Fitting a minibinder to a Streptomyces ANTAR domain-containing protein

A surface rich in acidic side chains poses a chemical problem. Its carboxylates are well solvated, and a binder that covers them must replace the water it displaces while also fitting the nonpolar groups between them. This largely helical site on an ANTAR domain-containing protein from Streptomyces mixed aspartate and glutamate with aliphatic and aromatic residues.

Target sequence: MTDDHVHAIQSLAHELARAGDAGAAARNALTSTVDLAKNGEPDTATDDLCHVIAWFRIELTTAQRAELSRLARALGVDDLVDEAGRPTPTWPHRDEPTPGLDTGSI

Starting design, an 80-residue minibinder: SPPLSPEERLRRARANLERYIERSKDKKKKIRVKAFVHRADQMVDMPADEIRRLLSELSDLDDRVIREFARAYLAWREAQ

Predicted structure:
């Protein structure tokens, strides 16, 4: 259930925030990731978590990589992790028609 | 007409982005953009250099709405 995913995200983020080399900026980012999950957006939170890990170069254990991979697959963001469970965030470049901009209102 | 302040530019860019994402059928893109916006809004300690690097990674995006939001956000951050 979604609550199980929220708990898993919270547990993983907690482990990463308590690591001895986590700085204040990384801990703040992880706290905000958890808040996003608790607000009913665990898929968005998992995406955010992958970027936070990559951005702050947070080291993951094998168990943590496996858990991140499990979450990413379950929540539809498995393109953000490689086969080893390391975050490899990329921005989407798929050609999809861009919705019209409201350019005539100004 | 008067030039937009950084706040007004960001407000308009955010509204356009929210409209764009609401209409998109690409679920992964929706998730990615929402996460980016959340991260940008909540990571006040992120240095401007790191935001510029993120925008450099976005420079190849085909979505001018996403690109304008990122540019408006950076302009707003640099005005703070």
């Amino acid at each position: 259930m979604t609550d199980d995913h929220v708990h898993a995200i919270q547990s993983l983020a907690h482990e990463l925030a308590r690591a001895g080399d986590a700085g204040a900026a990384a801990r703040n980012a992880l706290t905000s990731t958890v808040d996003l999950a608790k607000n009913g957006e665990p898929d968005t939170a998992t995406d955010d978590l992958c970027h936070v890990i990559a951005w702050f170069r947070i080291e993951l254990t094998t168990a943590q990589r496996a858990e991140l991979s499990r979450l990413a697959r379950a929540l539809g963001v498995d393109d953000l992790v490689d086969e080893a469970g390391r975050p490899t965030p990329t921005w989407p470049h798929r050609d999809e028609p861009t919705p019209g901009l409201d350019t005539g209102s100004i | 007409s008067p030039p937009l302040s950084p706040e007004e530019r960001l407000r308009r860019a955010r509204a356009n982005l929210e409209r764009y994402i609401e209409r998109s059928k690409d679920k992964k893109k929706k998730i990615r953009v929402k996460a980016f916006v959340h991260r940008a809004d909540q990571m006040v300690d992120m240095p401007a250099d790191e935001i510029r690097r993120l925008l450099s990674e976005l420079s190849d995006l085909d979505d001018r709405v996403i690109r304008e939001f990122a540019r408006a956000y950076l302009a707003w951050r640099e005005a703070q």

Every structure and outcome below came from computational prediction, and none from an experiment.

At the start, the binder's second helix made most of the contacts, running past the target's Asp47, Asp48, Asp78 and Asp79, while binder loop residues lay against the target's Trp55 and Trp91. Each candidate was made from the best design so far and compared with it. Mutations always refer to the binder.

Candidate 1. R39E reversed the charge of the binder's Arg39, which formed a salt bridge with the target's Asp48 and lay against its His51. The candidate was expected to be a weaker binder and was dropped. It could not be placed reliably on the target, but a carboxylate facing Asp48 would probably turn an attraction into a repulsion.

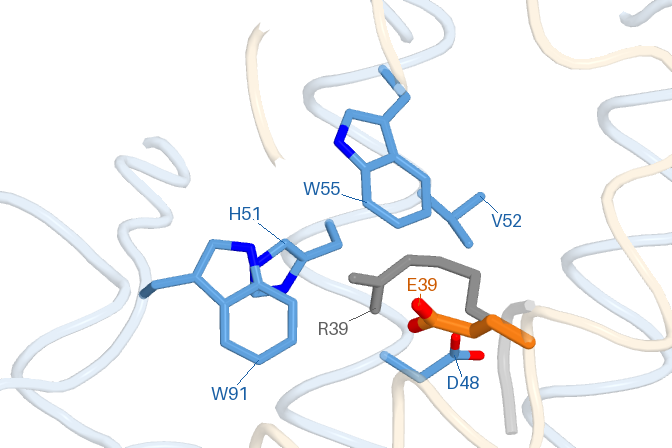
R39E near Asp48 and His51, with the old side chain in gray, the new one in orange and the target's residues in blue. Dashes in these pictures mark polar contacts in a single prediction; the text goes by what most predictions agree on, which may be fewer bonds.

Candidate 2. R39M removed the charge from the same arginine, and R53K altered a third-helix residue that only grazed the target's Trp55. Predicted affinity fell sharply, so the starting design stayed. The binding mode was uncertain. Methionine is long and flexible but cannot pair with Asp48, a plausible cause, although R53K may have contributed.

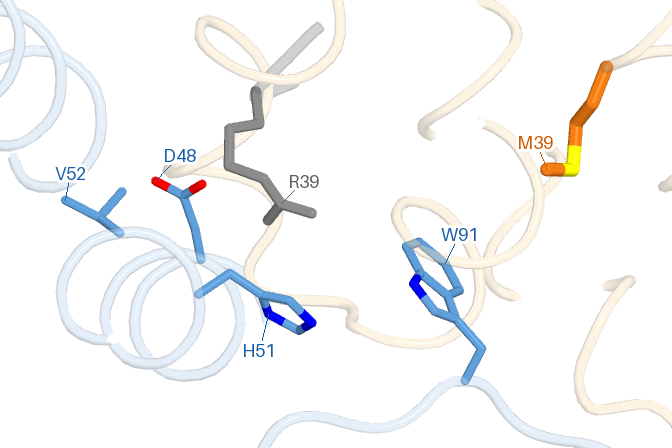
R39M near the target's Asp48 and His51, with the variant laid onto the earlier design's pose.

Candidate 3. K28M replaced a second-helix lysine paired with the target's Asp78, and L58Y replaced a loop leucine resting on the target's Trp91. Together they were predicted to destabilize the complex, and neither was kept. No dependable pose emerged. Either the missing positive charge or the bulkier loop residue could have been responsible.

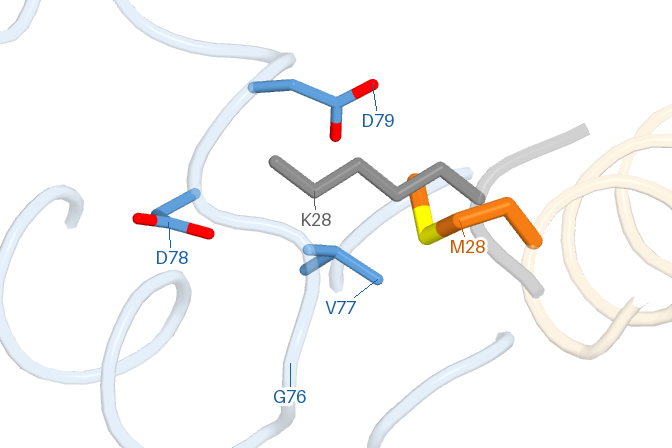
K28M beside the target's Asp78 and Asp79.

Candidate 4. H38Q changed a second-helix histidine that hydrogen-bonded to both the side chain and backbone of the target's Ser32 and packed against that serine and Leu36. The mutation was predicted to be very harmful and was discarded. The model gave no trustworthy arrangement to inspect. Glutamine can also form hydrogen bonds, so the rigid, flat ring of histidine probably mattered for aiming those bonds while covering Leu36.

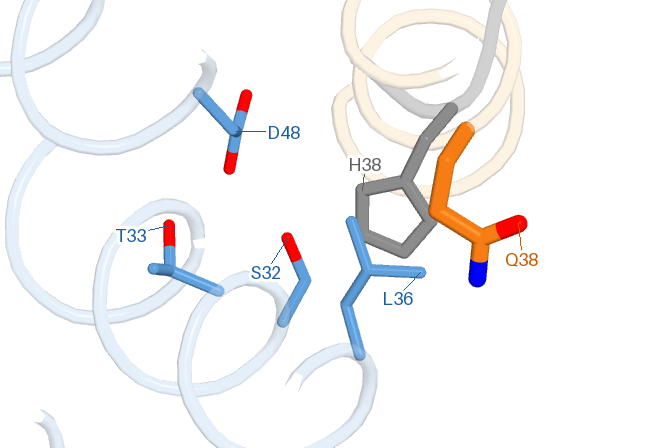
H38Q near the target's Ser32 and Leu36, with the variant laid onto the earlier design's pose.

Candidate 5. M46E placed an acid in the loop after the second helix, where methionine had packed against the target's Trp55. Predicted affinity rose, and this became the best design so far. Glu46 merely brushed the target's Ala25, but the binder shifted. Its Lys28 gained a salt bridge to Asp79 and its Arg39 reached Ala29 and Ser32, while its Phe36 and Leu58 left Trp91. The benefit probably came from this reseating more than from any contact of the glutamate.

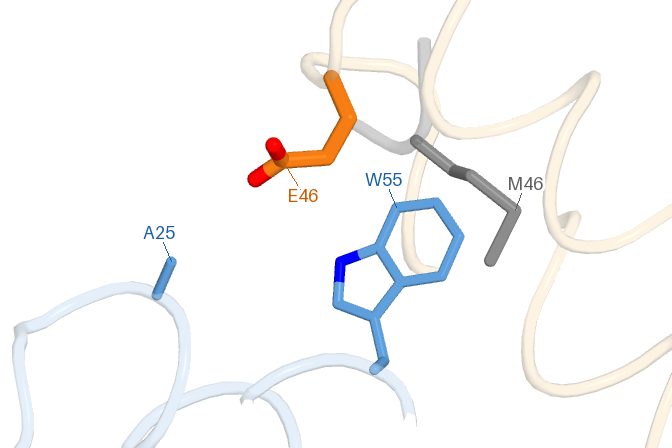
M46E with the target's Ala25 and Trp55.

Candidate 6. R32H and K34F both changed the second helix. Arg32 had formed a salt bridge with the target's Asp47, hydrogen-bonded to the backbone of Leu80 and Thr88, and packed against neighbors including His51, whereas Lys34 only skimmed Glu41 and Thr44. The pair was predicted to bind far more weakly and was rejected. Its position on the target was unresolved. Histidine lacks arginine's reach and dependable charge, making R32H the likelier cause, though the two were not separated.

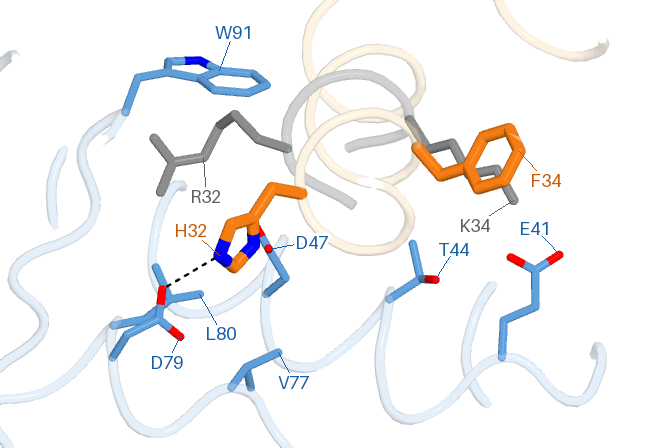
R32H and K34F near the target's Glu41, Thr44, Asp47 and Leu80.

Candidate 7. L54F and S56Q lay in the third helix, where Leu54 touched the target's Trp55 and Ser56 had no lasting partner. They were predicted to stabilize the complex, and both were carried forward. In a shifted pose, Phe54 packed against Trp55 and Trp91, Gln56 met Thr98, and the binder's Phe36 returned to Trp91. An aromatic ring plausibly suited the broad tryptophan faces, but this candidate alone could not divide the credit.

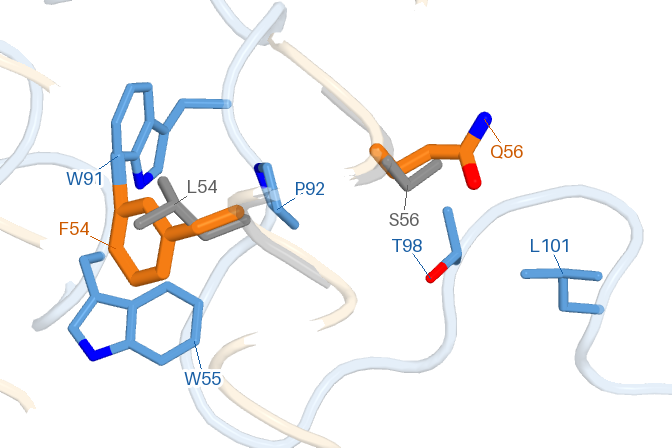
L54F and S56Q near the target's Trp55, Trp91 and Thr98, with the old binder laid onto the new pose.

Candidate 8. R39Y replaced an arginine that now bridged to the target's Asp48, hydrogen-bonded to Ser32 and the backbone of Ala29, and packed against that alanine. The result was expected to be a much weaker binder and was set aside. No credible pose was found. A rigid, neutral tyrosine presumably could not serve all the partners of a flexible, charged arginine.

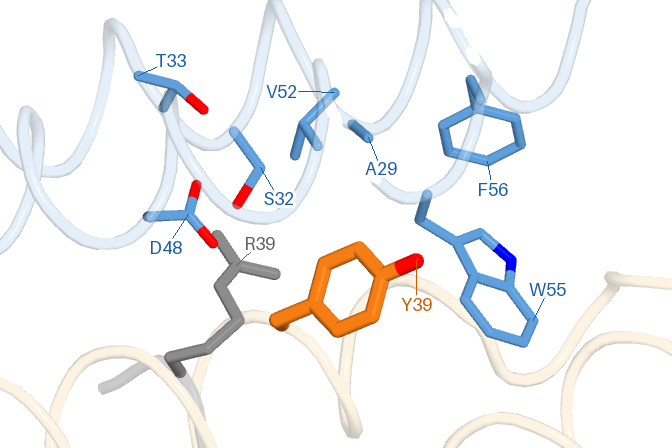
R39Y among the target's Ala29, Ser32 and Asp48.

Candidate 9. K28H changed the lysine paired with the target's Asp78 and Asp79, while F54W enlarged the ring lying on its Trp55 and Trp91. Predicted affinity fell, and neither mutation was retained. His28 packed against and hydrogen-bonded to Asp79 but formed no salt bridge, and Trp54 touched Trp91 without Trp55. Either loss might explain the result.

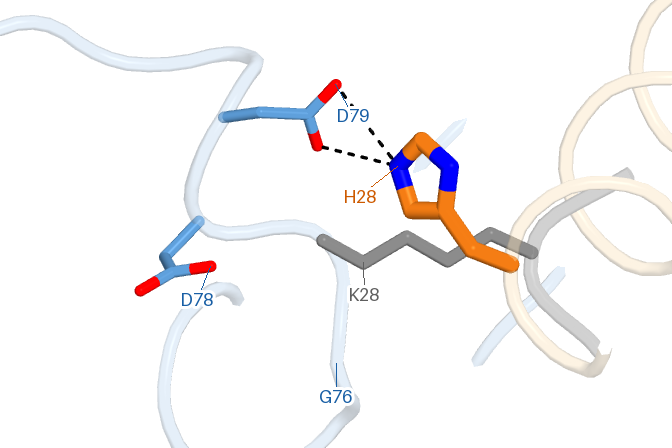
K28H beside the target's Asp78 and Asp79.

Candidate 10. M43V shortened a second-helix side chain that packed against the target's Trp55. This was predicted to be harmful, so methionine stayed. The pose moved, and Val43 held no steady contact with the target. Valine was probably too short to reach the tryptophan, and its branching near the backbone also suits helices less well.

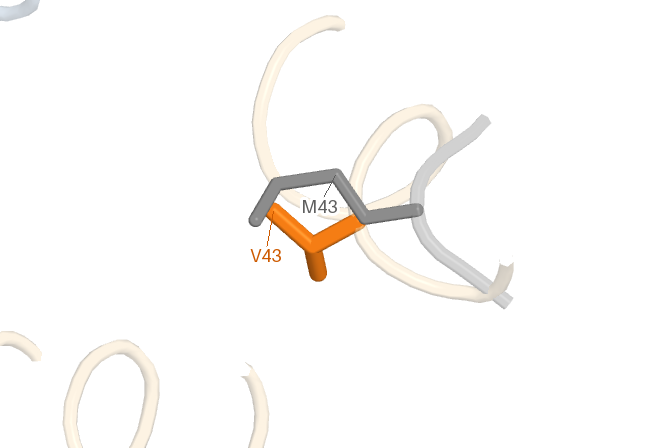
M43V, with the old binder laid onto the new pose and no target residue close enough to be drawn.

Candidate 11. E57S changed a third-helix glutamate that lightly touched the target's Pro92, and L58R changed the adjacent loop leucine, by then out of regular contact. The candidate was predicted to bind more tightly and became the best design so far. Ser57 packed against Pro92, and Arg58 against Trp91 and Leu101. The accompanying shift cost the binder's Lys28 its bridge to Asp79 and its Met43 the contact with Trp55. Removing an acid and adding a base may have suited this acidic target, though neither mutation was tested alone.

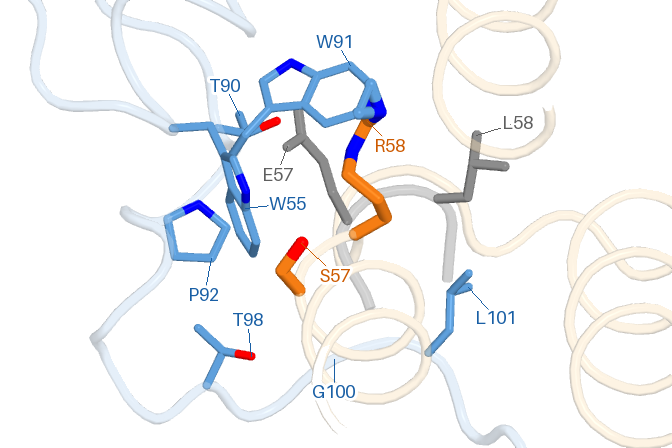
E57S and L58R near the target's Trp91, Pro92 and Leu101, with the old binder laid onto the new pose.

Candidate 12. R32Y replaced the arginine paired with the target's Asp47 and Asp79, and K34N replaced the lysine paired with its Glu41. Predicted affinity dropped steeply, and both were abandoned. Tyr32 lay against His51 and Trp91 in an altered pose, while Asn34 scarcely reached Thr44. Although the binder's Lys28 regained Asp79, that and the aromatic packing apparently could not replace the lost salt bridges.

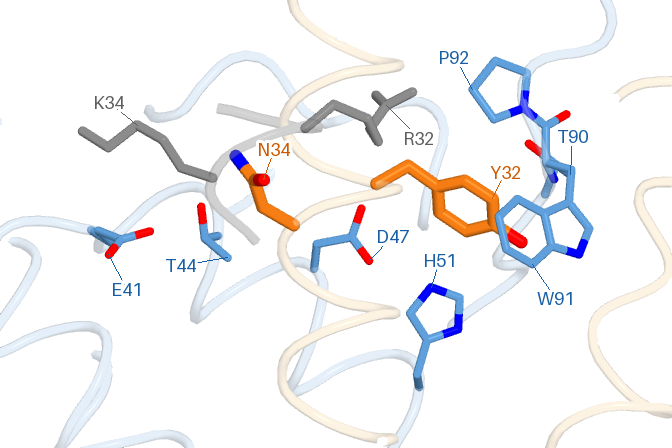
R32Y and K34N near the target's Glu41, Asp47, His51 and Trp91.

Candidate 13. Y73M altered a fourth-helix tyrosine with no persistent target contact. It was predicted to be helpful and was kept. Met73 also stayed clear of the target, but elsewhere the binder's Lys28 bridged to Asp79, its His38 bonded to the backbone of Ser32, and its Arg71 packed against Ile106. Contacts at the mutated position did not explain the gain, which may have come from packing within the binder.

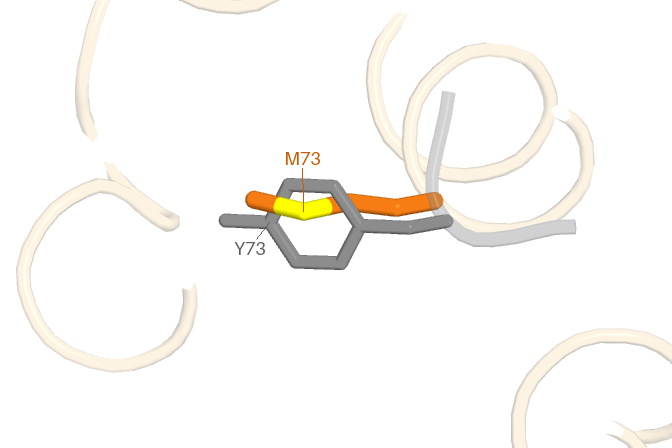
Y73M, with no target residue close enough to be drawn.

Candidate 14. R39Q replaced the arginine engaging the target's Ala29, Ser32 and Asp48, while R58H replaced one that now packed against and hydrogen-bonded to its His51. They were predicted to destabilize the complex severely and were not adopted. The binder moved, with Gln39 bonding to Asp47 and resting on Asp48 and His51, and His58 just grazing Trp91. The binder's Gln42 gained a hydrogen bond to Ser32, but its Arg32 lost Asp79 and Leu80, and its Lys28 no longer packed against Asp79. This fitted a need for arginine at position 39, although R58H may have shared the blame.

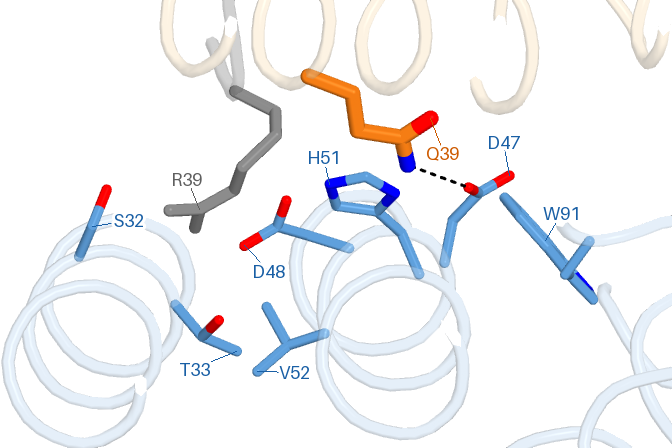
R39Q near the target's Ser32, Asp47, Asp48 and His51.

Candidate 15. I31A trimmed a second-helix isoleucine nestled against the target's Asp43, Asp47 and Val77, and R71I replaced a fourth-helix arginine lying on its Ile106. The candidate was expected to be a far weaker binder and went no further. Ala31 reached only Asp43, whereas Ile71 still packed against Ile106. Lost bulk at position 31 was the more visible explanation, though the charge removed at 71 could also have mattered.

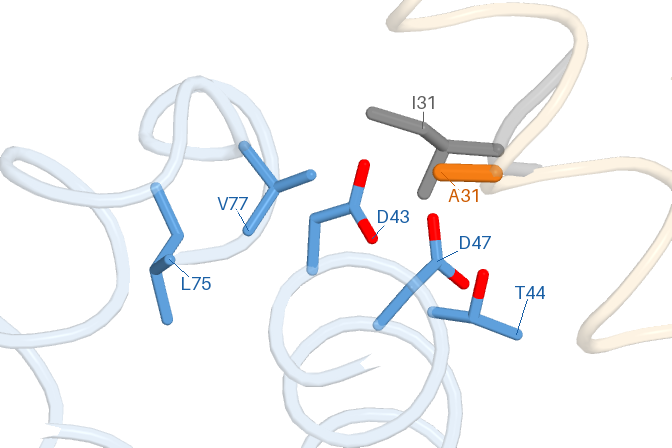
I31A near the target's Asp43, Asp47 and Val77.

Candidate 16. Q56L changed a third-helix glutamine that only brushed the target's Thr98, and R67F changed a fourth-helix arginine without a stable target partner. The pair was predicted to be harmless but offered no clear gain, so it was not kept. Leu56 skimmed Ser105, Phe67 packed against Ile106, and the binder's Ser57 and Arg58 picked up Trp91. Added packing at the margin apparently counted for little, unless opposing effects canceled.

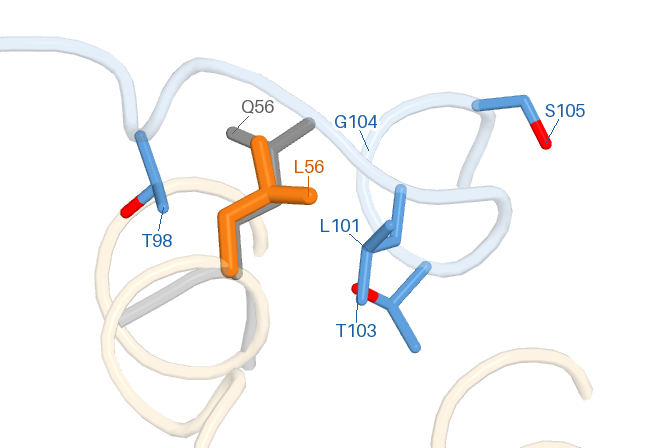
Q56L near the target's Thr98 and Ser105.

Candidate 17. S57V put a branched, nonpolar residue where the binder's serine packed against the target's Trp55 and Pro92. The variant was predicted to bind more weakly, and serine was retained. Val57 kept Trp55 but lost Pro92, and the binder's Arg58 lost its hydrogen bond to His51. A small side chain probably let this end of the third helix sit closer to the target.

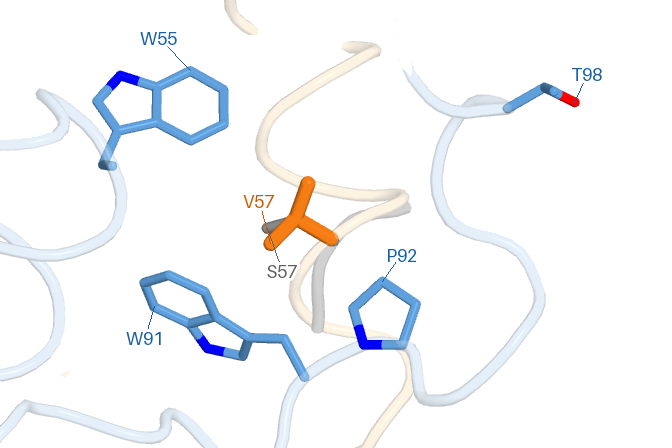
S57V with the target's Trp55 and Pro92.

Candidate 18. F54L restored the original leucine where phenylalanine lay against the target's Trp55. Predicted affinity fell greatly, and the reversal was rejected. Leu54 still touched Trp55, but the pose changed. The binder's Arg58 gained a salt bridge to Asp47, while its Arg32 stopped packing against that aspartate and its Arg71 left Ile106. This single mutation showed that Phe54 mattered in the model, perhaps because its ring set the seating of the whole binder.

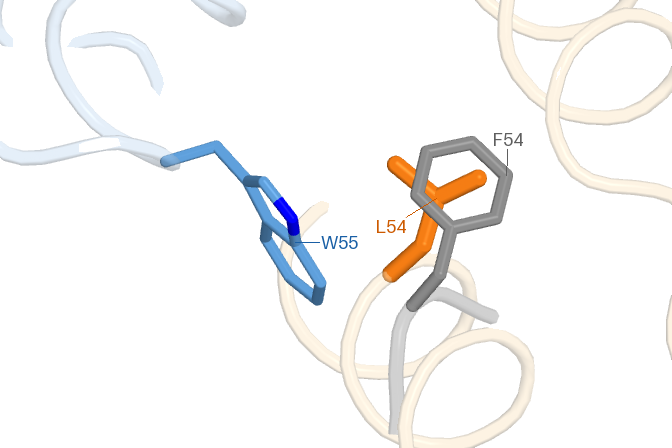
F54L beside the target's Trp55.

Candidate 13 was the best design overall, carrying M46E, L54F, S56Q, E57S, L58R and Y73M. It had a confidently modelled interface and was expected to be a much stronger binder than the starting design.

Final sequence: SPPLSPEERLRRARANLERYIERSKDKKKKIRVKAFVHRADQMVDEPADEIRRFLQSRSDLDDRVIREFARAMLAWREAQ

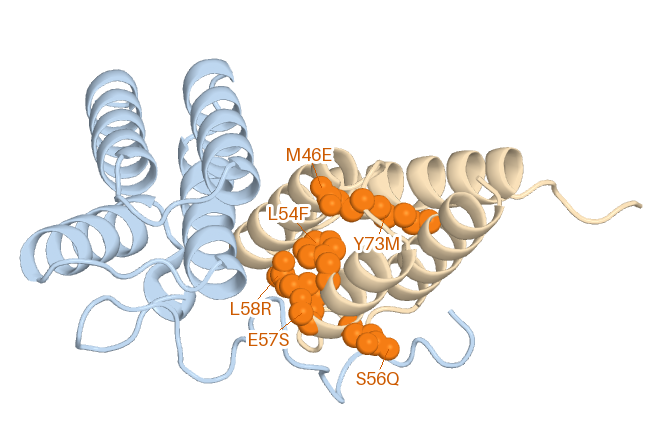
The whole final complex, with the target in pale blue, the binder in pale orange and the side chains that differ from the start as orange spheres.

The predictions favored keeping the second helix's charged and polar contacts, since none of the retained mutations lay in that helix. The clearest cases were the binder's Arg39, facing the target's Asp48, Ser32 and Ala29, and its His38, against Ser32 and Leu36. Paired mutations gave less direct support for the binder's Arg32 at Asp47 and Asp79, Lys28 at Asp78 and Asp79, Lys34 at Glu41, and a bulky Ile31 beside Val77.

Around the target's Trp55 and Pro92, the predictions favored phenylalanine at binder position 54 and a small serine at 57, accompanied by Arg58 near His51. Glu46 and Met73 appeared to help indirectly, while positions 56 and 67 seemed tolerant. The changes to avoid, on these predictions, were neutralizing the basic residues that faced the target's acids, replacing His38, shortening Ile31 or Met43, and exchanging Phe54 for leucine or, less certainly, tryptophan.